Side-chain changes in a minibinder against a DUF1330 domain-containing protein

The target is a DUF1330 domain-containing protein from Alphaproteobacteria.

Target sequence: MNFNDTVRSLVESYGDGADGHAPTPAQWQRILQREPNKPFSLVNFFKFHQTADYGDELAPAATGREAFQRYADVSVPSMHGAGGEFLAVAPFAGSLFGQDQDWDLIAIGKYPNLDVFMSLYSNPEYIKAFRHRTAAVARQFVVAMEH

Starting binder: MSRRERRRLEARLRAFLRRRGFDPDDDDDMFVIVFMGRFKFPELYGFTSDEIERLIRRLLAEE

Modelled complex:
């Protein structure tokens, strides 16, 4: 795999991540350079807009939560079909330690290997639906977790 | 999905809704139940959010 070409293609599909709606090039490079057969999970924290922000794109009017459901209608079957699984999906219940945080939803998705992750993120239908996640989410924090 | 499989899913979904304490007129509760239901019930993975919501509302109306 040519990492520079792969990262360039992902940035073309998702943007450069400067606004926090996608990984940055360095973040893509970090995930792609993991041991290819070692499983990992993404732990996602989401805060939704009250009203979805599609910017200049045409879309039916929606709340942030409704827009996230549009994304989920594609992303959940795509994740399952690629070979990934969701370990947990639940409402945020508050901070126990440290500074209080304000989130709506926590989702944990597991990828058995790098190829499954890449098959999802390079899937044209997933890329197309990702605009609904971007429109839905006011803030997100997404980290990788080893197994 | 067979009729038998559908009835088993519906029974399990009813039990889940009762345990959670669900208000169908609260948009946040509906979002959570539709979203969580897809992940707690593998039979729903291929359902759209609209289909899951319709199923939930039908089950509640039958009580």
């Amino acid at each position: 795999m040519n990492f520079n070409d792969t990262v360039r293609s992902l940035v073309e599909s998702y943007g450069d991540g400067a606004d926090g709606h996608a990984p940055t090039p360095a973040q893509w490079q970090r995930i792609l350079q993991r041991e290819p057969n070692k499983p990992f999970s993404l732990v996602n924290f989401f805060k939704f807009h009250q009203t979805a922000d599609y910017g200049d794109e045409l879309a039916p009017a929606a709340t942030g939560r409704e827009a996230f459901q549009r994304y989920a209608d594609v992303s959940v079957p795509s994740m399952h079909g690629a070979g990934g699984e969701f370990l947990a999906v639940a409402p945020f219940a508050g901070s126990l330690f440290g500074q209080d945080q304000d989130w709506d939803l926590i989702a944990i998705g597991k990828y058995p290997n790098l190829d499954v992750f890449m098959s999802l993120y390079s899937n044209p239908e997933y890329i197309k639906a990702f605009r609904h996640r971007t429109a839905a989410v006011a803030r997100q924090f997404v980290v990788a977790m080893e197994h | 999905m067979s009729r038998r499989e559908r009835r088993r899913l519906e029974a399990r979904l009813r039990a889940f809704l009762r345990r959670r304490g669900f208000d169908p007129d609260d948009d946040d509760d509906m979002f959570v139940i539709v979203f969580m239901g897809r992940f707690k019930f593998p039979e729903l993975y291929g359902f759209t959010s609209d289909e899951i919501e319709r199923l939930i509302r039908r089950l509640l109306a039958e009580e």

All structures and all effects of sequence changes described here are computed predictions, not measurements.

Step 1. The first change is Thr48→Lys, in a binder loop where threonine only grazes target Asp73. Carrying it, the binder is predicted to attach about as firmly as its parent, the best design so far, so threonine stays. The lysine rests against Asp73 but forms no salt bridge, which may be why the opposite charge adds nothing.

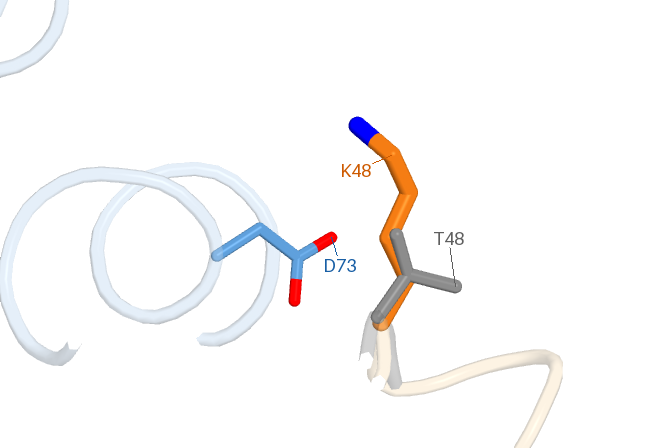
Thr48→Lys beside target Asp73, with the old side chain gray, the new one orange and the target blue. Here and below, any dashes link polar atoms that lie close in one sampled model; a bond that most other predictions lack is treated as absent in the text.

Step 2. Ser49→Asp alters a serine in binder helix 3 that hydrogen-bonds to target Gln69 and Asp73. If we introduce it, we see looser predicted binding, and the parent stands. The variant cannot be placed reliably, so its contacts are unknown, but a carboxylate next to Asp73 would probably be repelled.

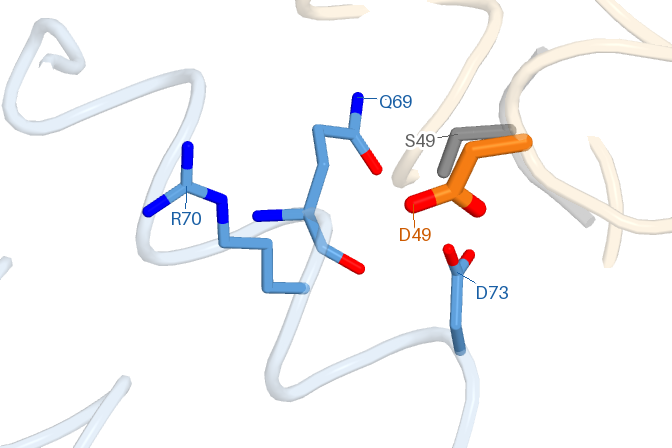
Ser49→Asp laid onto the parent's pose, with target Gln69, Arg70 and Asp73.

Step 3. Val34→Ile, in binder helix 2, comes with Tyr45→Val in a loop. The original valine brushes target Gln69, and the tyrosine lies against target His80. Evaluated together, the changes neither help nor hurt modelled binding, and neither is kept. Both new residues retain those contacts, and binder Phe31 gains target Phe68. Position 45 apparently does not need an aromatic ring.

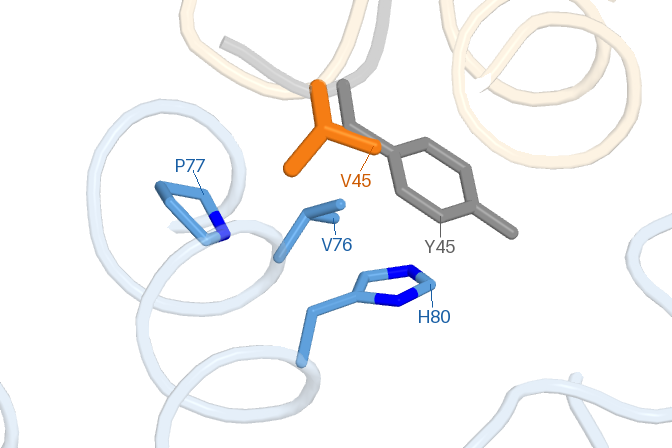
Tyr45→Val with target Val76, Pro77 and His80.

Step 4. Phe35→Arg replaces a helix 2 ring that sits among target Phe68, Ala72, Val89 and Leu105. For this change, the model expects binding to fall, so phenylalanine stays. No trustworthy arrangement of the complex emerges. The likely problem is the cost of pushing a charged group into a nonpolar patch.

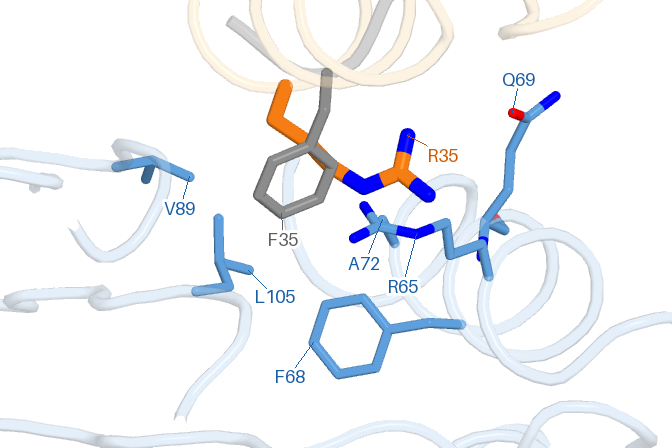
Phe35→Arg with target Arg65, Phe68, Gln69, Ala72, Val89 and Leu105.

Step 5. Phe31→Tyr adds a hydroxyl to a helix 2 ring that contacts target Phe48, Arg65 and Gln69. Variant against parent, the advantage in predicted binding goes to the parent, which is retained. The variant's placement is uncertain. Perhaps the hydroxyl lacks room, or loses its water without finding a hydrogen-bond partner.

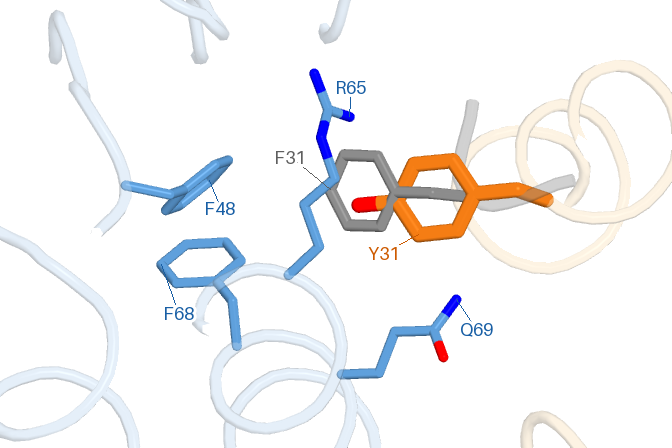
Phe31→Tyr with target Phe48, Arg65, Phe68 and Gln69.

Step 6. Phe39→Ala removes a helix 2 ring that touches target Val76, Phe86 and Val89, while Tyr45→Asp replaces the loop residue beside target His80. Carrying both, the binder is predicted to attach far more firmly, and this becomes the parent. Ala39 still touches Phe86, and Asp45 meets target Pro77 and His80, hydrogen-bonding to the latter. Elsewhere, binder Phe31, Phe35 and Met36 pick up target Phe68, Val76 and Val89 respectively, while binder Ser49 loses its hydrogen bond to Gln69. Less bulk may let helix 2 settle better, and the new polar contact may help, but the credit cannot be divided.

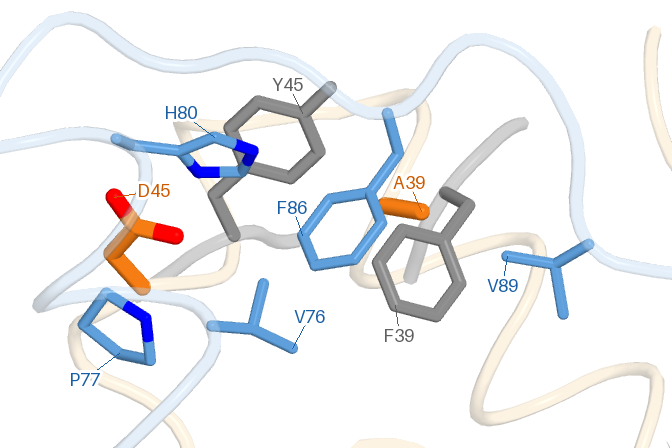
Phe39→Ala and Tyr45→Asp with target Val76, Pro77, His80, Phe86 and Val89.

Step 7. Asp28→Ser and Arg38→Tyr both fall in helix 2. The aspartate forms a salt bridge with target Arg65, and the arginine forms one with target Asp73 while lying over Ala72 and Val76. If we introduce the pair, we see much looser predicted binding, so both are dropped. Ser28 hardly reaches Arg65, and Tyr38 leans on Asp73 and Val76. Both salt bridges are gone, but the damage could come from lost charge pairing, the bulky ring or both.

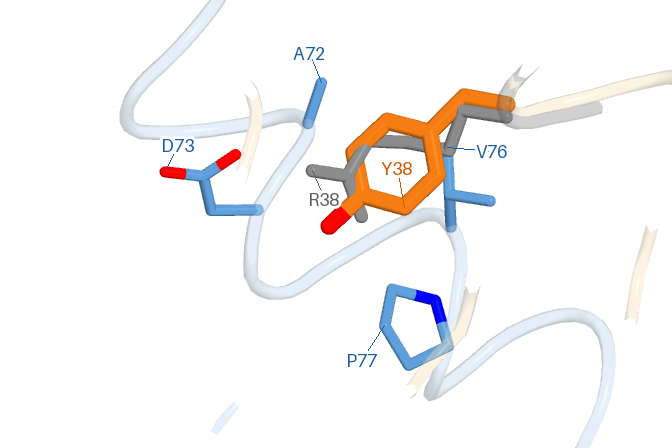
Arg38→Tyr with target Ala72, Asp73, Val76 and Pro77.

Step 8. Arg38→Phe replaces the same arginine, and Ala39→Asn enlarges its neighbor, which touches target Phe86. On evaluation, the pair badly hurts computed binding and is discarded. There is no dependable structure to inspect. Phenylalanine offers target Asp73 no hydrogen bond, and asparagine brings a polar amide to a greasy surface, so either could be responsible.

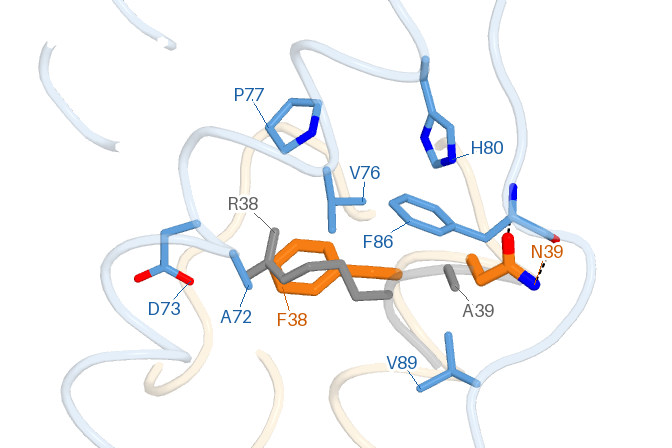
Arg38→Phe and Ala39→Asn with target Ala72, Asp73, Val76, Pro77, His80, Phe86 and Val89.

Step 9. Asp28→Glu lengthens the binder's partner for target Arg65 by one methylene. For this change, the model expects binding to hold, and aspartate stays. Glutamate preserves both the packing and the salt bridge, suggesting that this flexible pairing tolerates either length of acid.

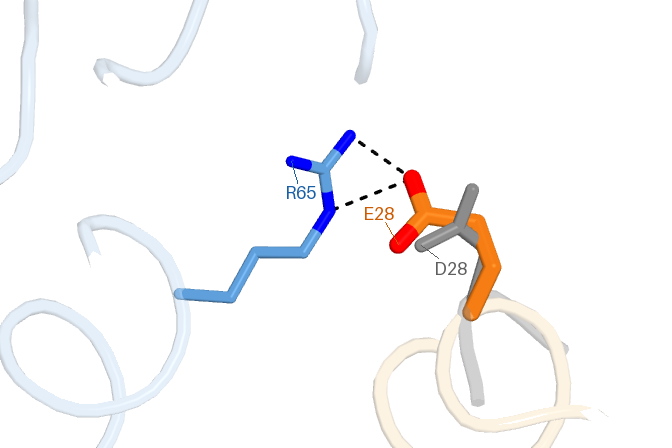
Asp28→Glu with target Arg65.

Step 10. Asp28→Glu returns with Val34→Ile, at helix 2 positions that respectively pair with target Arg65 and skim target Gln69. Against the parent, predicted binding is a tie, and neither change is adopted. The salt bridge persists and Ile34 still only skims Gln69, so its extra carbon seems to find nothing useful to cover.

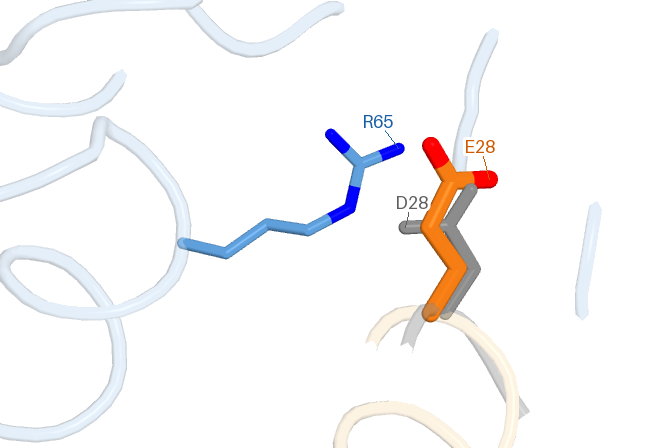
Asp28→Glu in the double variant, with target Arg65.

Step 11. Arg38→His, on its own, replaces the arginine that bridges to target Asp73 and covers Ala72 and Val76. Carrying it, the binder is expected to attach more firmly, making this the new parent. His38 keeps only the Val76 contact, so the contacts do not explain the gain, though a compact side chain may be easier to accommodate. Evidently the Asp73 salt bridge is dispensable, and its loss alone is unlikely to explain steps 7 and 8.

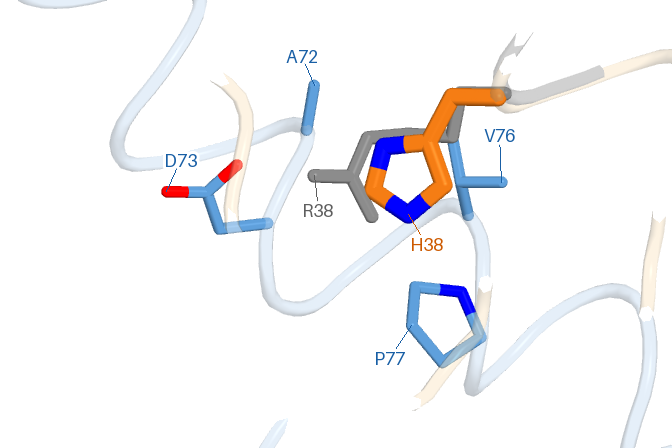
Arg38→His with target Ala72, Asp73, Val76 and Pro77.

Step 12. Lys40→Phe changes a helix 2 residue that has no consistent contact with the target. If we introduce it, we see tighter predicted binding, and the change is carried forward. The ring lies across target Phe86, Leu87, Ala88 and Val89, while binder His38 now also touches target Asp73 and Pro77 and hydrogen-bonds to Asp73. Covering more of this hydrophobic strand is the likely benefit, possibly aided by the better-seated histidine.

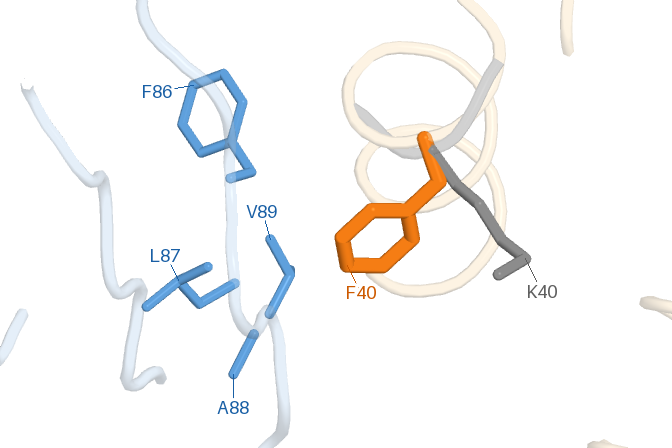
Lys40→Phe with target Phe86, Leu87, Ala88 and Val89.

Step 13. Asp27→Pro sits early in helix 2, where the aspartate makes no lasting target contact. When evaluated, it neither helps nor hurts predicted binding, and it is left out. Proline does not engage the target either. It is often tolerated near the start of a helix, which may explain the lack of a penalty.

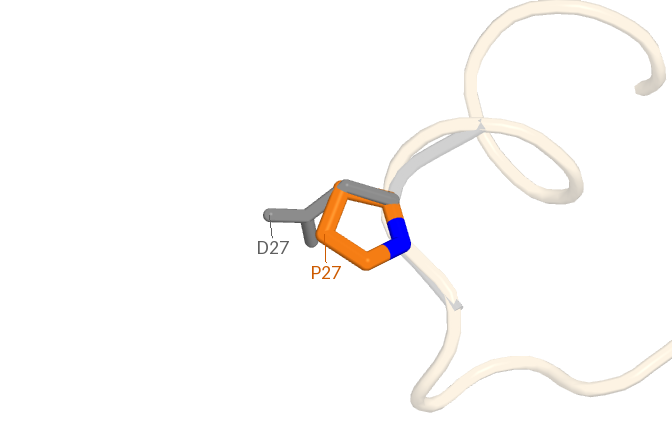
Asp27→Pro, with no target residue near enough to draw.

Step 14. Leu9→Val shortens a residue in binder helix 1 that lies outside the interface. For this change, the model expects binding to stay level, so leucine remains. Valine likewise finds no target partner and presumably leaves the binding face undisturbed.

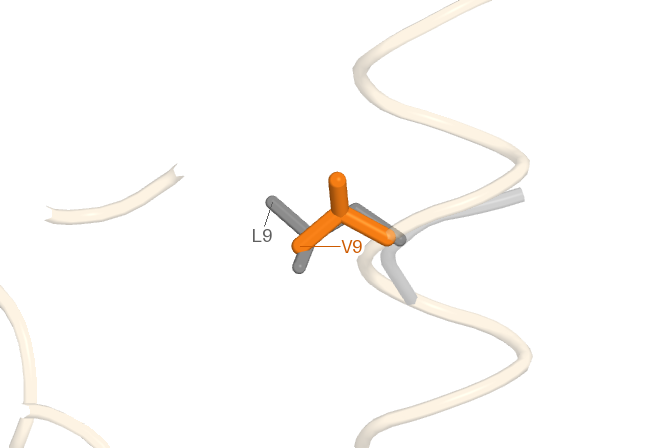
Leu9→Val, with no target residue in drawing range.

Step 15. Ser2→Thr and Asp25→Asn alter binder loop residues with no stable hold on the target. Variant against parent, modelled binding comes out even, and the parent is unchanged. Neither replacement gains a contact, so these mild substitutions are probably too remote to matter.

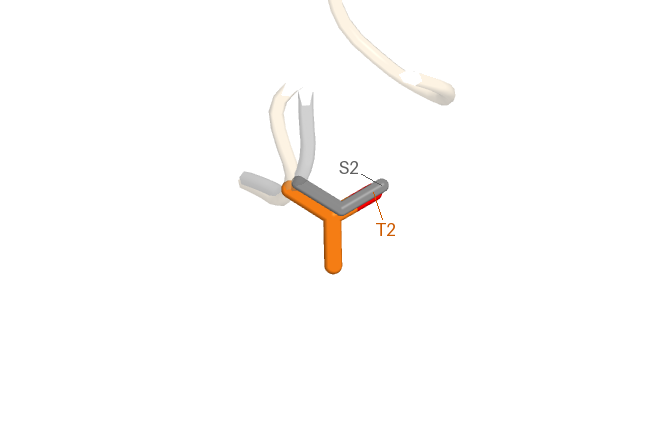
Ser2→Thr, with no target residue close enough to show.

Step 16. Phe35→Leu swaps out the ring that now contacts target Phe68, Val76, Val89 and Leu105. Carrying it, the binder is predicted to attach with about equal firmness, and phenylalanine is kept. Leucine retains those partners except Val76, and binder Phe40 loses target Leu87. Taken with step 4, this suggests that position 35 needs hydrophobic bulk more than aromaticity.

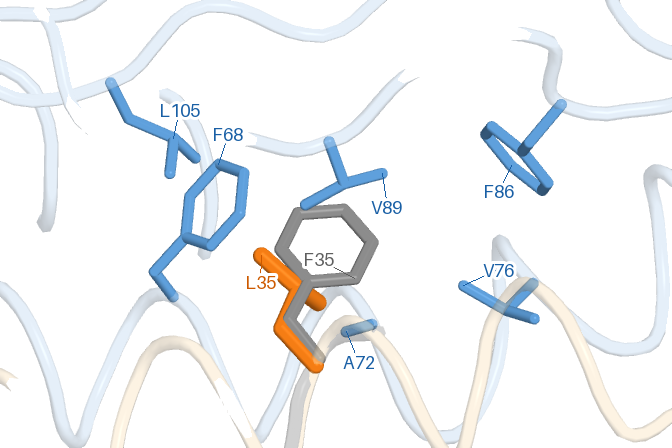
Phe35→Leu with target Phe68, Ala72, Val76, Phe86, Val89 and Leu105.

Step 17. Arg14→Ala trims a helix 1 side chain that has no regular target partner. If we introduce it, we see steady predicted binding, and the parent stands. Alanine also stays clear of the interface, so the charge here seems to contribute little to recognition.

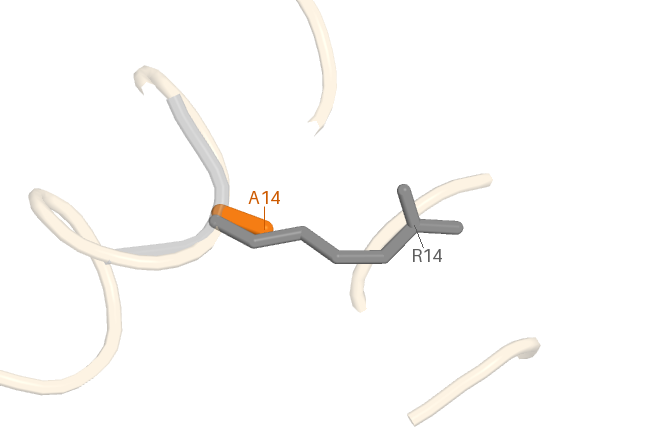
Arg14→Ala, with no target residue near enough to appear.

The best design overall carries Arg38→His, Phe39→Ala, Lys40→Phe and Tyr45→Asp. Its predicted binding is far better than that of the starting binder, and its interface is modelled with confidence.

Final binder: MSRRERRRLEARLRAFLRRRGFDPDDDDDMFVIVFMGHAFFPELDGFTSDEIERLIRRLLAEE

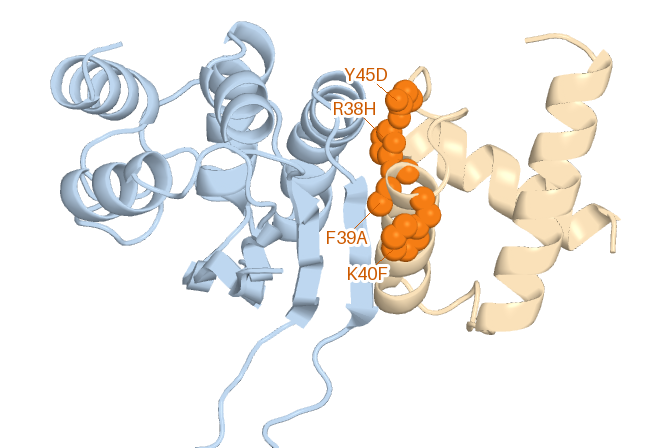
The whole final complex, with the target pale blue, the binder pale orange and side chains that differ from the start as orange spheres.

For this target, the predictions favor a hydrophobic face on binder helix 2 with polar contacts around it. At position 31 they prefer phenylalanine to tyrosine, against target Phe48, Arg65, Phe68 and Gln69. Position 35 takes phenylalanine or leucine in the patch formed by target Phe68, Val89 and Leu105, and phenylalanine at 40 covers the target strand from Phe86 to Val89. Binder Val32 and Met36 add contacts with target Pro91 and Val89 respectively.

The predictions also favor a small alanine at binder position 39 together with an aspartate at 45 that hydrogen-bonds to target His80, although these were only tested as a pair. Histidine beats arginine at 38, near target Asp73 and Val76. Either acid serves at 28 opposite target Arg65, and serine at 49 supplies hydrogen bonding to target Asp73.

The binder changes to avoid, according to the model, are arginine at 35, tyrosine at 31, aspartate at 49, and the combinations of Ser28 with Tyr38 and of Phe38 with Asn39. The changes tried at positions 2, 9, 14, 25, 27, 34 and 48 make little difference to predicted binding.